# Building a minibinder around a leucine on a DUF1508 protein

A leucine sits in a surface loop of our target, a DUF1508 domain-containing protein, offering a hydrophobic foothold beside strands rich in polar and charged residues. What should a 75-residue minibinder place around it? Every structure and binding effect that follows comes from computation, with none measured by experiment.

Target sequence: MSSWYELKANTSGTFRFRLKSGDGSTLLESGLYDDRETVERAIGEFRRHCGQEERYQKLIHSGGKNYFVLRGAEKEVLVTSHLYDSEAARREAISLIAEVGQTTLVKDAA

Starting binder: MMDEKDLRELRDMLEFIAEDPEASIEDLEVLMLDEIESGLGRRMFRRLFRKYGEREVYRVMYEFLGEVERRRAAA

This is the structural model for those sequences.
């Protein structure tokens, strides 16, 4: 099963993307975008950069758990990770995302 | 304190962020805080901060997170 980018909009016309694992779980969530063209451009930017581990900004949440963001060229947040219990877990997740984020599949959410 | 139009706009954005049932309450908090700092919502949040103060805006956000937590516990 392939991973894919799920593209979703709310009724206000705000868009986001998620990177979905082949089993349907969500690996990443994007920030919000004004229109479809902008979110599709963000997917492309993330796809081009997700294999470069140095582009991930590694962060600590106030509760002490590890997470990361990847920022685009204008420092906008493209994706924010879930929280991880350790640096090792975050590193493994980044490696998985770097591999599966190469997917060209984009699906609109139901 | 927050007027109904502004509250609806804020809650609509928060609800959209919270649509992933797999995200923990802490995950949602992280996503919301990132939207405040650098996302599309930054402009809305800056307007709300100016109009109501940061404390009131964060109060509404954390109240919303509590609502999500309660919804999940009732399911």

That leucine is the target's L32, and the binder's M13, F16, I17, E35 and L40 gather around it. The starting binder is our first running best, and each candidate is made from the running best and compared with it.

## The first helix and the loop after it

Q: What happens with F16->H + D27->N, in the binder's first and second helices?

A: Computed binding goes down. Binder F16 ordinarily lies across the target's K8 to N10, T14 to R16, and L32, while binder D27 touches target H82 and hydrogen-bonds to the backbone of target L83. The candidate has no reliable placement on the target, and either replacement could be responsible.

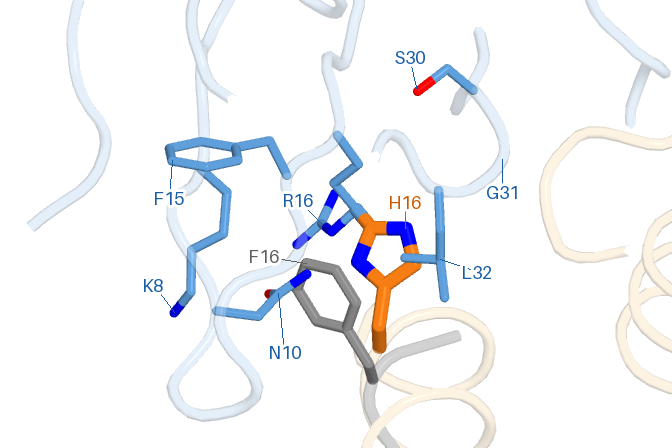
F16->H near target K8, N10, R16 and L32, with the old side chain gray, the new one orange and target residues blue. In every panel, a dashed line is a polar contact in that particular model; the text follows the consensus of the predictions, so the two can differ.

Q: How about F16->L + I17->E, side by side in the first helix?

A: The pair is predicted to diminish binding. Both original residues touch target L32 and hydrogen-bond through their backbones to target R16. Losing a ring and putting a charge beside a leucine could each be costly, though the new contacts are uncertain.

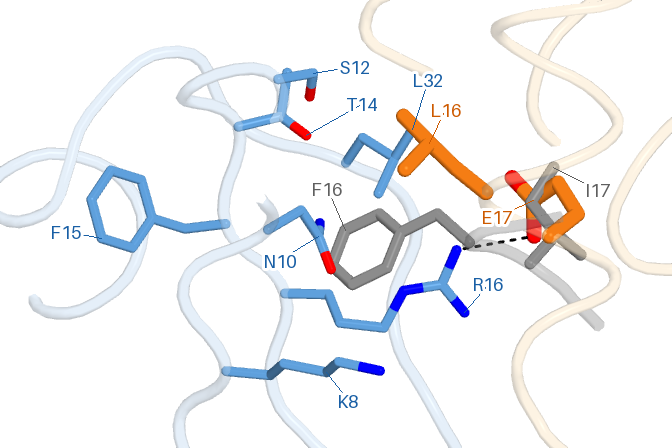
F16->L + I17->E with target K8, N10, R16 and L32.

Q: Moving into the loop, what does E19->Y do?

A: It is predicted to be deleterious. Binder E19 forms a salt bridge with target K8, which uncharged tyrosine cannot reproduce. That loss may contribute, but no dependable bound structure shows where the ring goes.

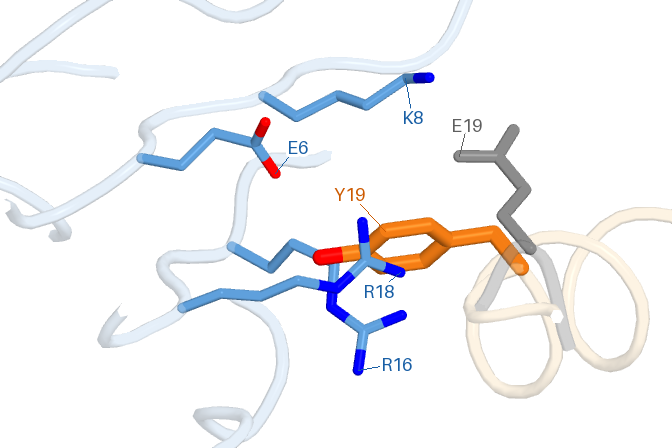
E19->Y laid onto the earlier pose, near target E6, K8, R16 and R18.

Q: Suppose the first helix gains an aromatic ring through I17->Y?

A: Computed binding drops. Binder I17 rests against target L32, and tyrosine is longer, flatter and polar at its tip. A shape mismatch is plausible, although the candidate's position is unresolved.

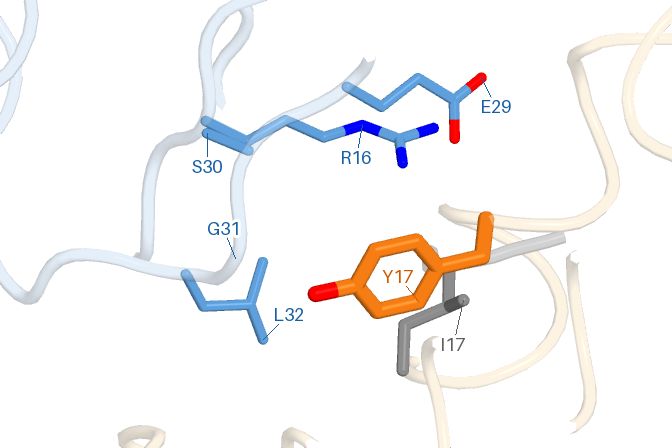
I17->Y beside target R16, E29, G31 and L32.

Q: What of I17->V + E22->M, one in the helix and one in the loop?

A: Together they are predicted to diminish binding. Valine shortens the side chain facing target L32 by one carbon. Methionine removes a glutamate that touches target S25 and hydrogen-bonds to the backbone of target T26. No clear complex emerges, and the two effects cannot be separated.

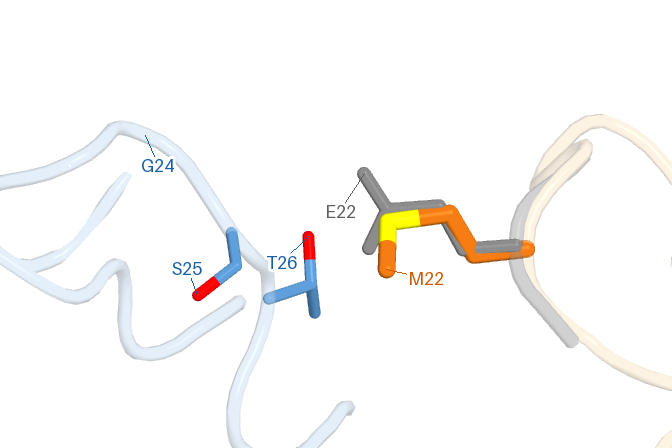
E22->M next to target G24, S25 and T26.

Q: How does the first helix respond to D12->T + F16->Q?

A: This candidate is predicted to be deleterious. Binder D12 only grazes target N10 and S12, so suspicion falls on the loss of the broad contacts of binder F16. That remains an inference, since the replacements arrive together and their new positions are uncertain.

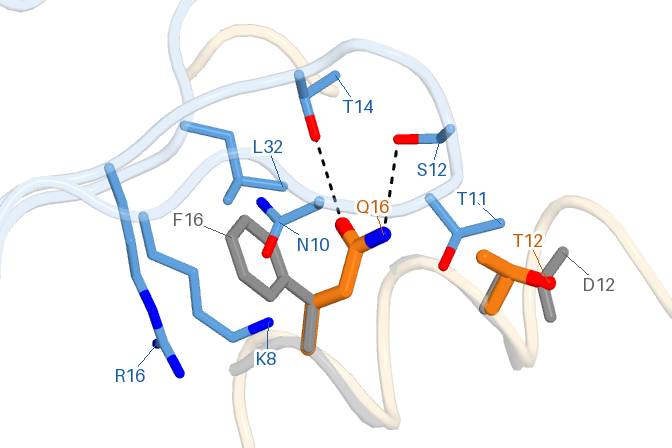
D12->T + F16->Q among target N10, S12, R16 and L32.

Q: And I17->A on its own?

A: Computed binding falls. The complex is poorly defined, but alanine presumably reaches target L32 less well. With the larger tyrosine also faring worse, this position seems to prefer isoleucine's size and shape.

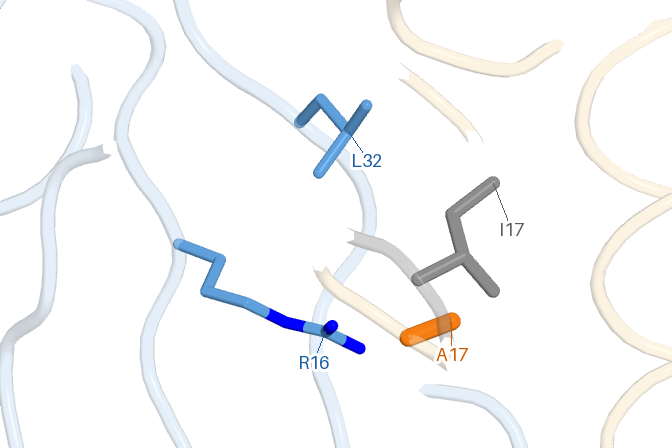
I17->A overlaid on the earlier pose, with target R16 and L32.

Q: Binder D20, in the loop, sits close to the like-charged target E29. What follows from D20->L?

A: The replacement is predicted to diminish binding. Leucine removes the repelling charge, yet the candidate finds no convincing seat. Perhaps a hydrophobic side chain is poorly suited to these charged surroundings.

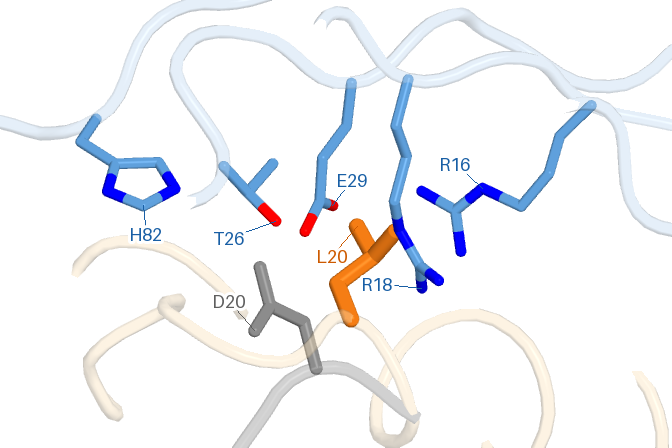
D20->L laid onto the earlier pose, among target R16, R18, E29 and H82.

Q: Back in the first helix, what does F16->S do?

A: Computed binding goes up sharply, and this becomes the running best. Serine gives up several of the ring's contacts but still touches target N10 and L32, keeps the backbone bond to target R16, and adds hydrogen bonds to target S12 and T14. Its small hydroxyl may suit this polar patch.

The change also spreads. Binder E19 gains contacts with target N10 and T11, while binder E22, E26 and D27 lose contacts with target T26, K65 and H82, respectively.

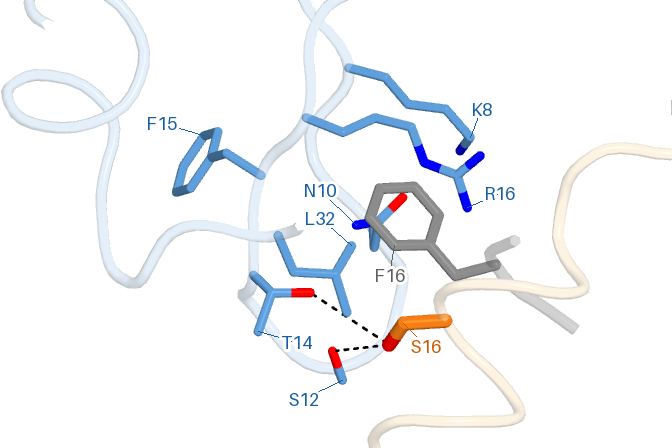
F16->S with target N10, S12, T14, R16 and L32.

## The middle helices and the surrounding contacts

Q: What does L40->K do in the third helix?

A: It is predicted to be strongly deleterious. Binder L40 nestles against target T14, L32 and Y33. Lysine's placement is unclear, but its charge would probably be unwelcome against a leucine and an aromatic ring.

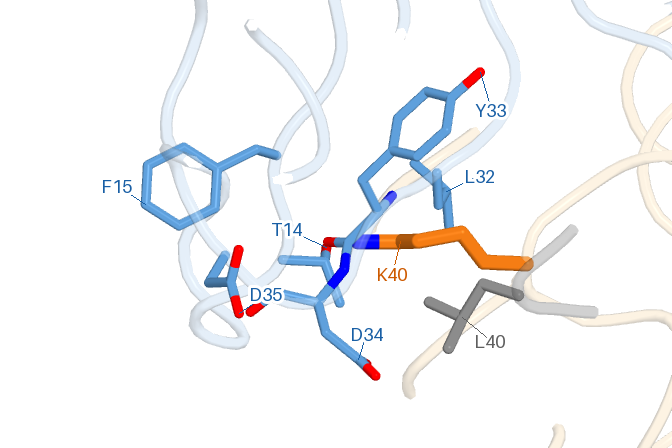
L40->K overlaid on the earlier pose, near target T14, L32, Y33 and D34.

Q: What if S16->H + E37->D changes the first and second helices at once?

A: Computed binding goes down steeply, and no trustworthy arrangement remains. Histidine replaces the small serine bonded to target S12 and T14. Aspartate shortens binder E37, which forms a salt bridge with target R71 and a backbone-to-backbone hydrogen bond with target V77.

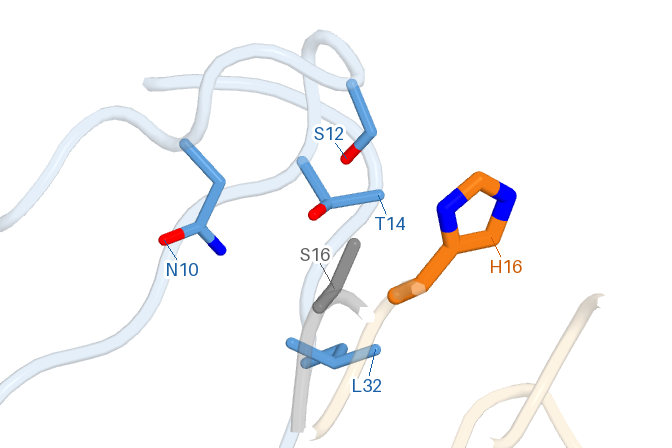
S16->H beside target N10, S12, T14 and L32.

Q: How does E37->D fare alone?

A: It too is predicted to diminish binding greatly, so histidine is not needed for a large loss. The charge is unchanged, which points to geometry. Aspartate may be too short to reach target R71 while the backbone holds target V77, though the model is too uncertain to show this.

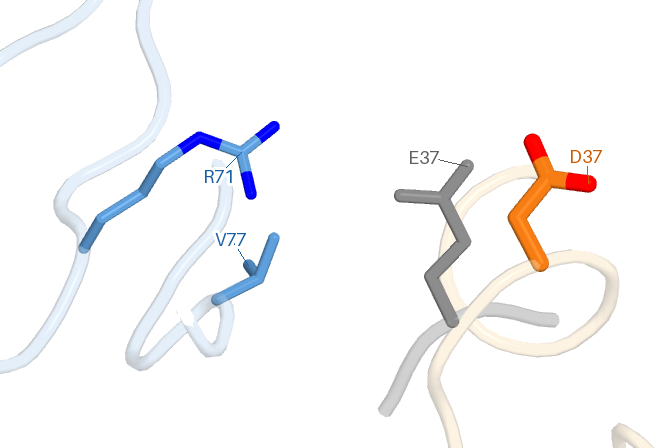
E37->D with target R71 and V77.

Q: What about E22->G, in the loop leading to the second helix?

A: Computed binding falls a long way. Binder E22 now only brushes target K20 and T26, and the candidate has no settled position, so contacts do not explain the loss. Glycine might make the loop too flexible.

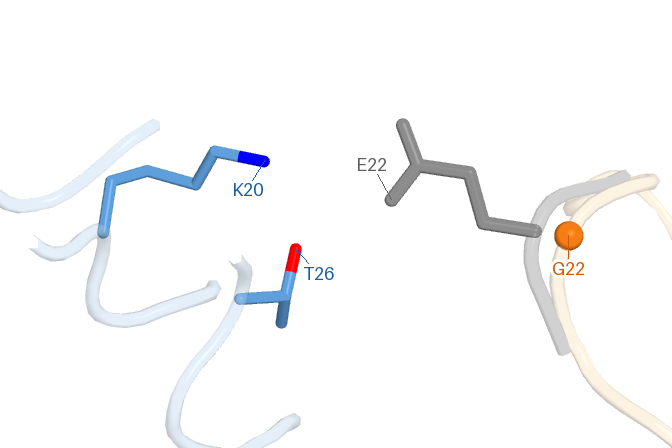
E22->G laid onto the earlier pose, near target K20 and T26.

Q: Suppose a charge in the second helix is reversed by E35->K?

A: The reversal is predicted to be highly deleterious. Binder E35 lies against target L32 and hydrogen-bonds to its backbone. Lysine's side chain cannot accept a hydrogen bond as glutamate does, a possible reason why no well-defined complex appears.

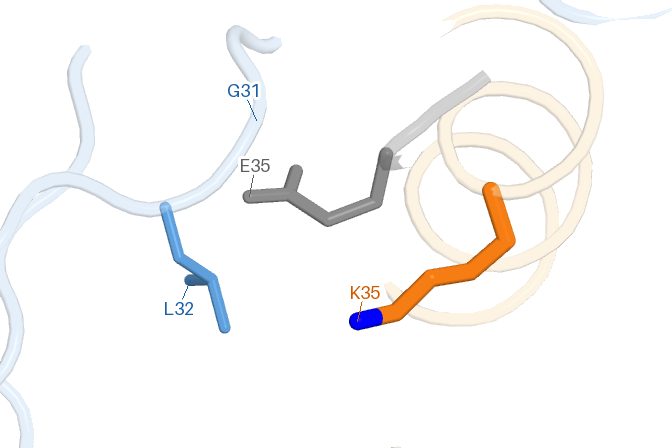
E35->K next to target G31 and L32.

Q: In the loop between the second and third helices, what comes of G39->S?

A: It is predicted to boost binding and joins S16 in the running best. Glycine scarcely meets target E76 and V77, whereas serine rests against target Y33. Elsewhere, binder S38 gains a hydrogen bond to the backbone of target V77, binder D27 gains one to target H82, and binder E26 recovers its salt bridge with target K65. Serine may steady the loop as well as add contact.

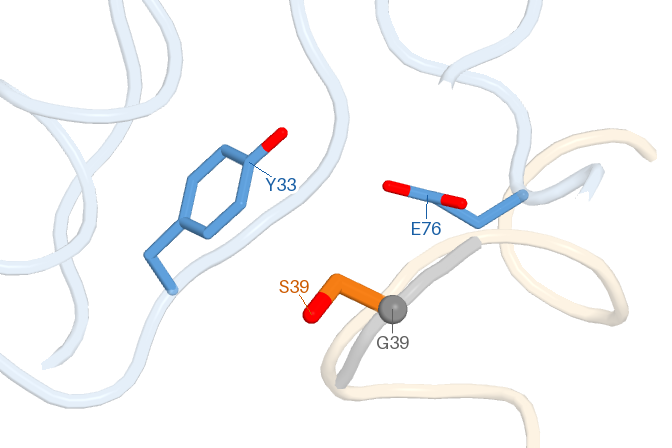
G39->S with target Y33 and E76.

## Behind the contact surface

Q: What does Y58->L do in the fourth helix?

A: Computed binding goes up, and the replacement is carried forward. Neither residue makes lasting contact with the target, so the interface offers no explanation. An effect on the binder's own packing is possible.

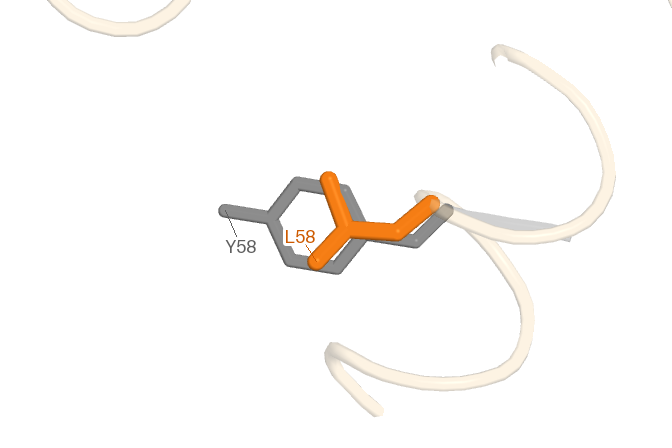
Y58->L, with no target residue close enough to be drawn.

Q: And L10->Y, in the first helix?

A: This is predicted to diminish binding severely. Binder L10 has no consistent target contact, yet with tyrosine the binder cannot be placed reliably. The bulkier ring may disturb the fold that presents the contact residues.

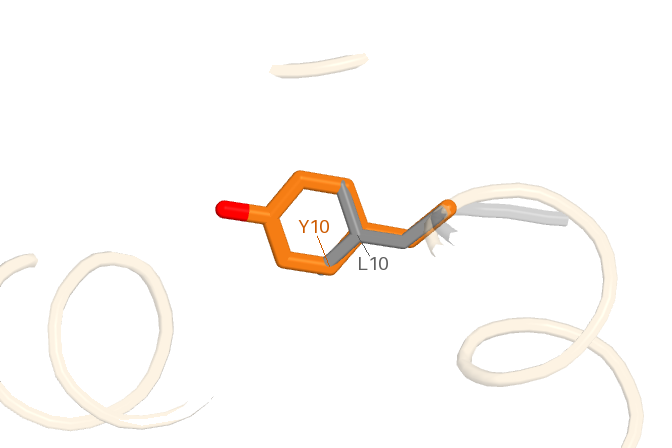
L10->Y overlaid on the earlier pose, with no target residue near enough to show.

## Along the target's strands

Q: What happens with D3->S + D12->N + S16->F, in and just before the first helix?

A: The trio is predicted to be beneficial and becomes the running best. Binder position 3 still has no steady target contact, and N12 just grazes target N10 and S12. Phenylalanine trades serine's hydrogen bond to target S12 for its former broad coverage, including target K8, F15 and R16. Binder M13, D20 and E22 gain contacts with target L32, H82 and T26, respectively, while binder E19 leaves target N10 and T11.

Serine fares far better than phenylalanine in the starting binder, so the preference may depend on context. With three replacements together, however, the ring cannot claim the credit.

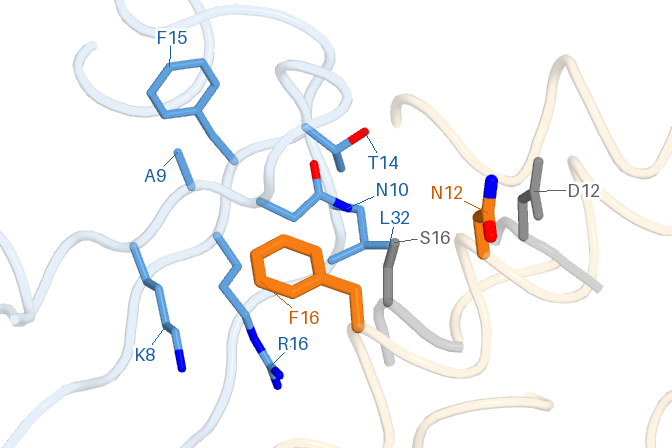
D12->N + S16->F among target K8, N10, F15, R16 and L32.

Q: What if D20->N + D34->A removes two acidic groups, from the loop after the first helix and from the second helix?

A: Computed binding rises, and both replacements are kept. Binder D20 touches target R18 and hydrogen-bonds to target H82, but lies near the negative target E29. Asparagine instead hydrogen-bonds to that glutamate, something the earlier leucine's side chain cannot do. Binder A34 keeps touching target T80 without aspartate's hydrogen bond.

The gain comes despite losing the backbone bonds from binder F16 and I17 to target R16, and the salt bridge from binder E19 to target K8. Relief of repulsion is a reasonable explanation, but neither replacement is tested alone.

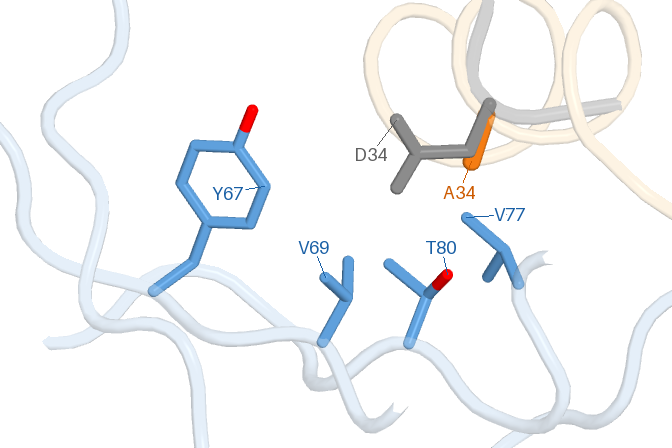
D34->A with target Y67, V69, V77 and T80.

## The whole interface

That candidate is the best overall and is predicted to bind far better than the start. It carries D3->S + D12->N + D20->N + D34->A + G39->S + Y58->L, with phenylalanine back at position 16, and its interface is modelled with confidence.

Final binder: MMSEKDLRELRNMLEFIAENPEASIEDLEVLMLAEIESSLGRRMFRRLFRKYGEREVLRVMYEFLGEVERRRAAA

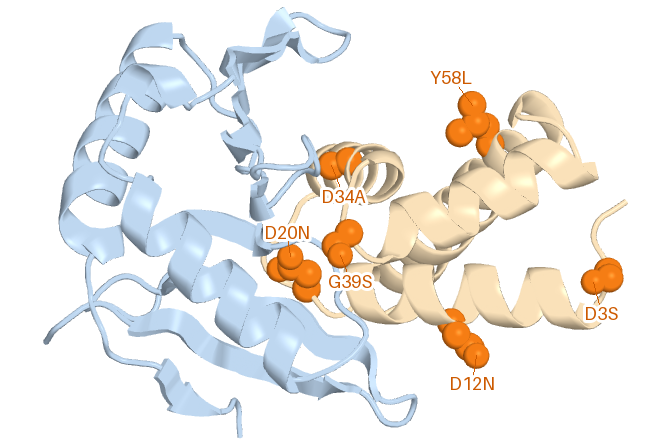
The final complex, with the target pale blue, the binder pale orange and side chains that differ from the start as orange spheres.

So what does this target want? The predictions favor hydrophobic cover for target L32 from binder M13, I17 and L40, with binder E35 bonding to that leucine's backbone. Binder position 16 can offer either phenylalanine's broad face or serine's small hydroxyl, depending on context.

Farther out, they favor a full-length glutamate at binder position 37 for target R71, and serine at binder position 39 against target Y33. Neutral asparagine at binder position 20 and small alanine at 34 are favored as a pair, facing target E29 and T80. Binder V30 also lies against target H61, Y67 and L83, and binder R43 pairs with target D34, though neither binder position is varied.

The predictions disfavor lysine at binder positions 35 and 40, a shorter acid at 37, much larger or smaller side chains at 17, leucine at 20, glycine at 22 and tyrosine at 10 or 19. Even positions with little or no target contact deserve care, since they can move computed binding in either direction.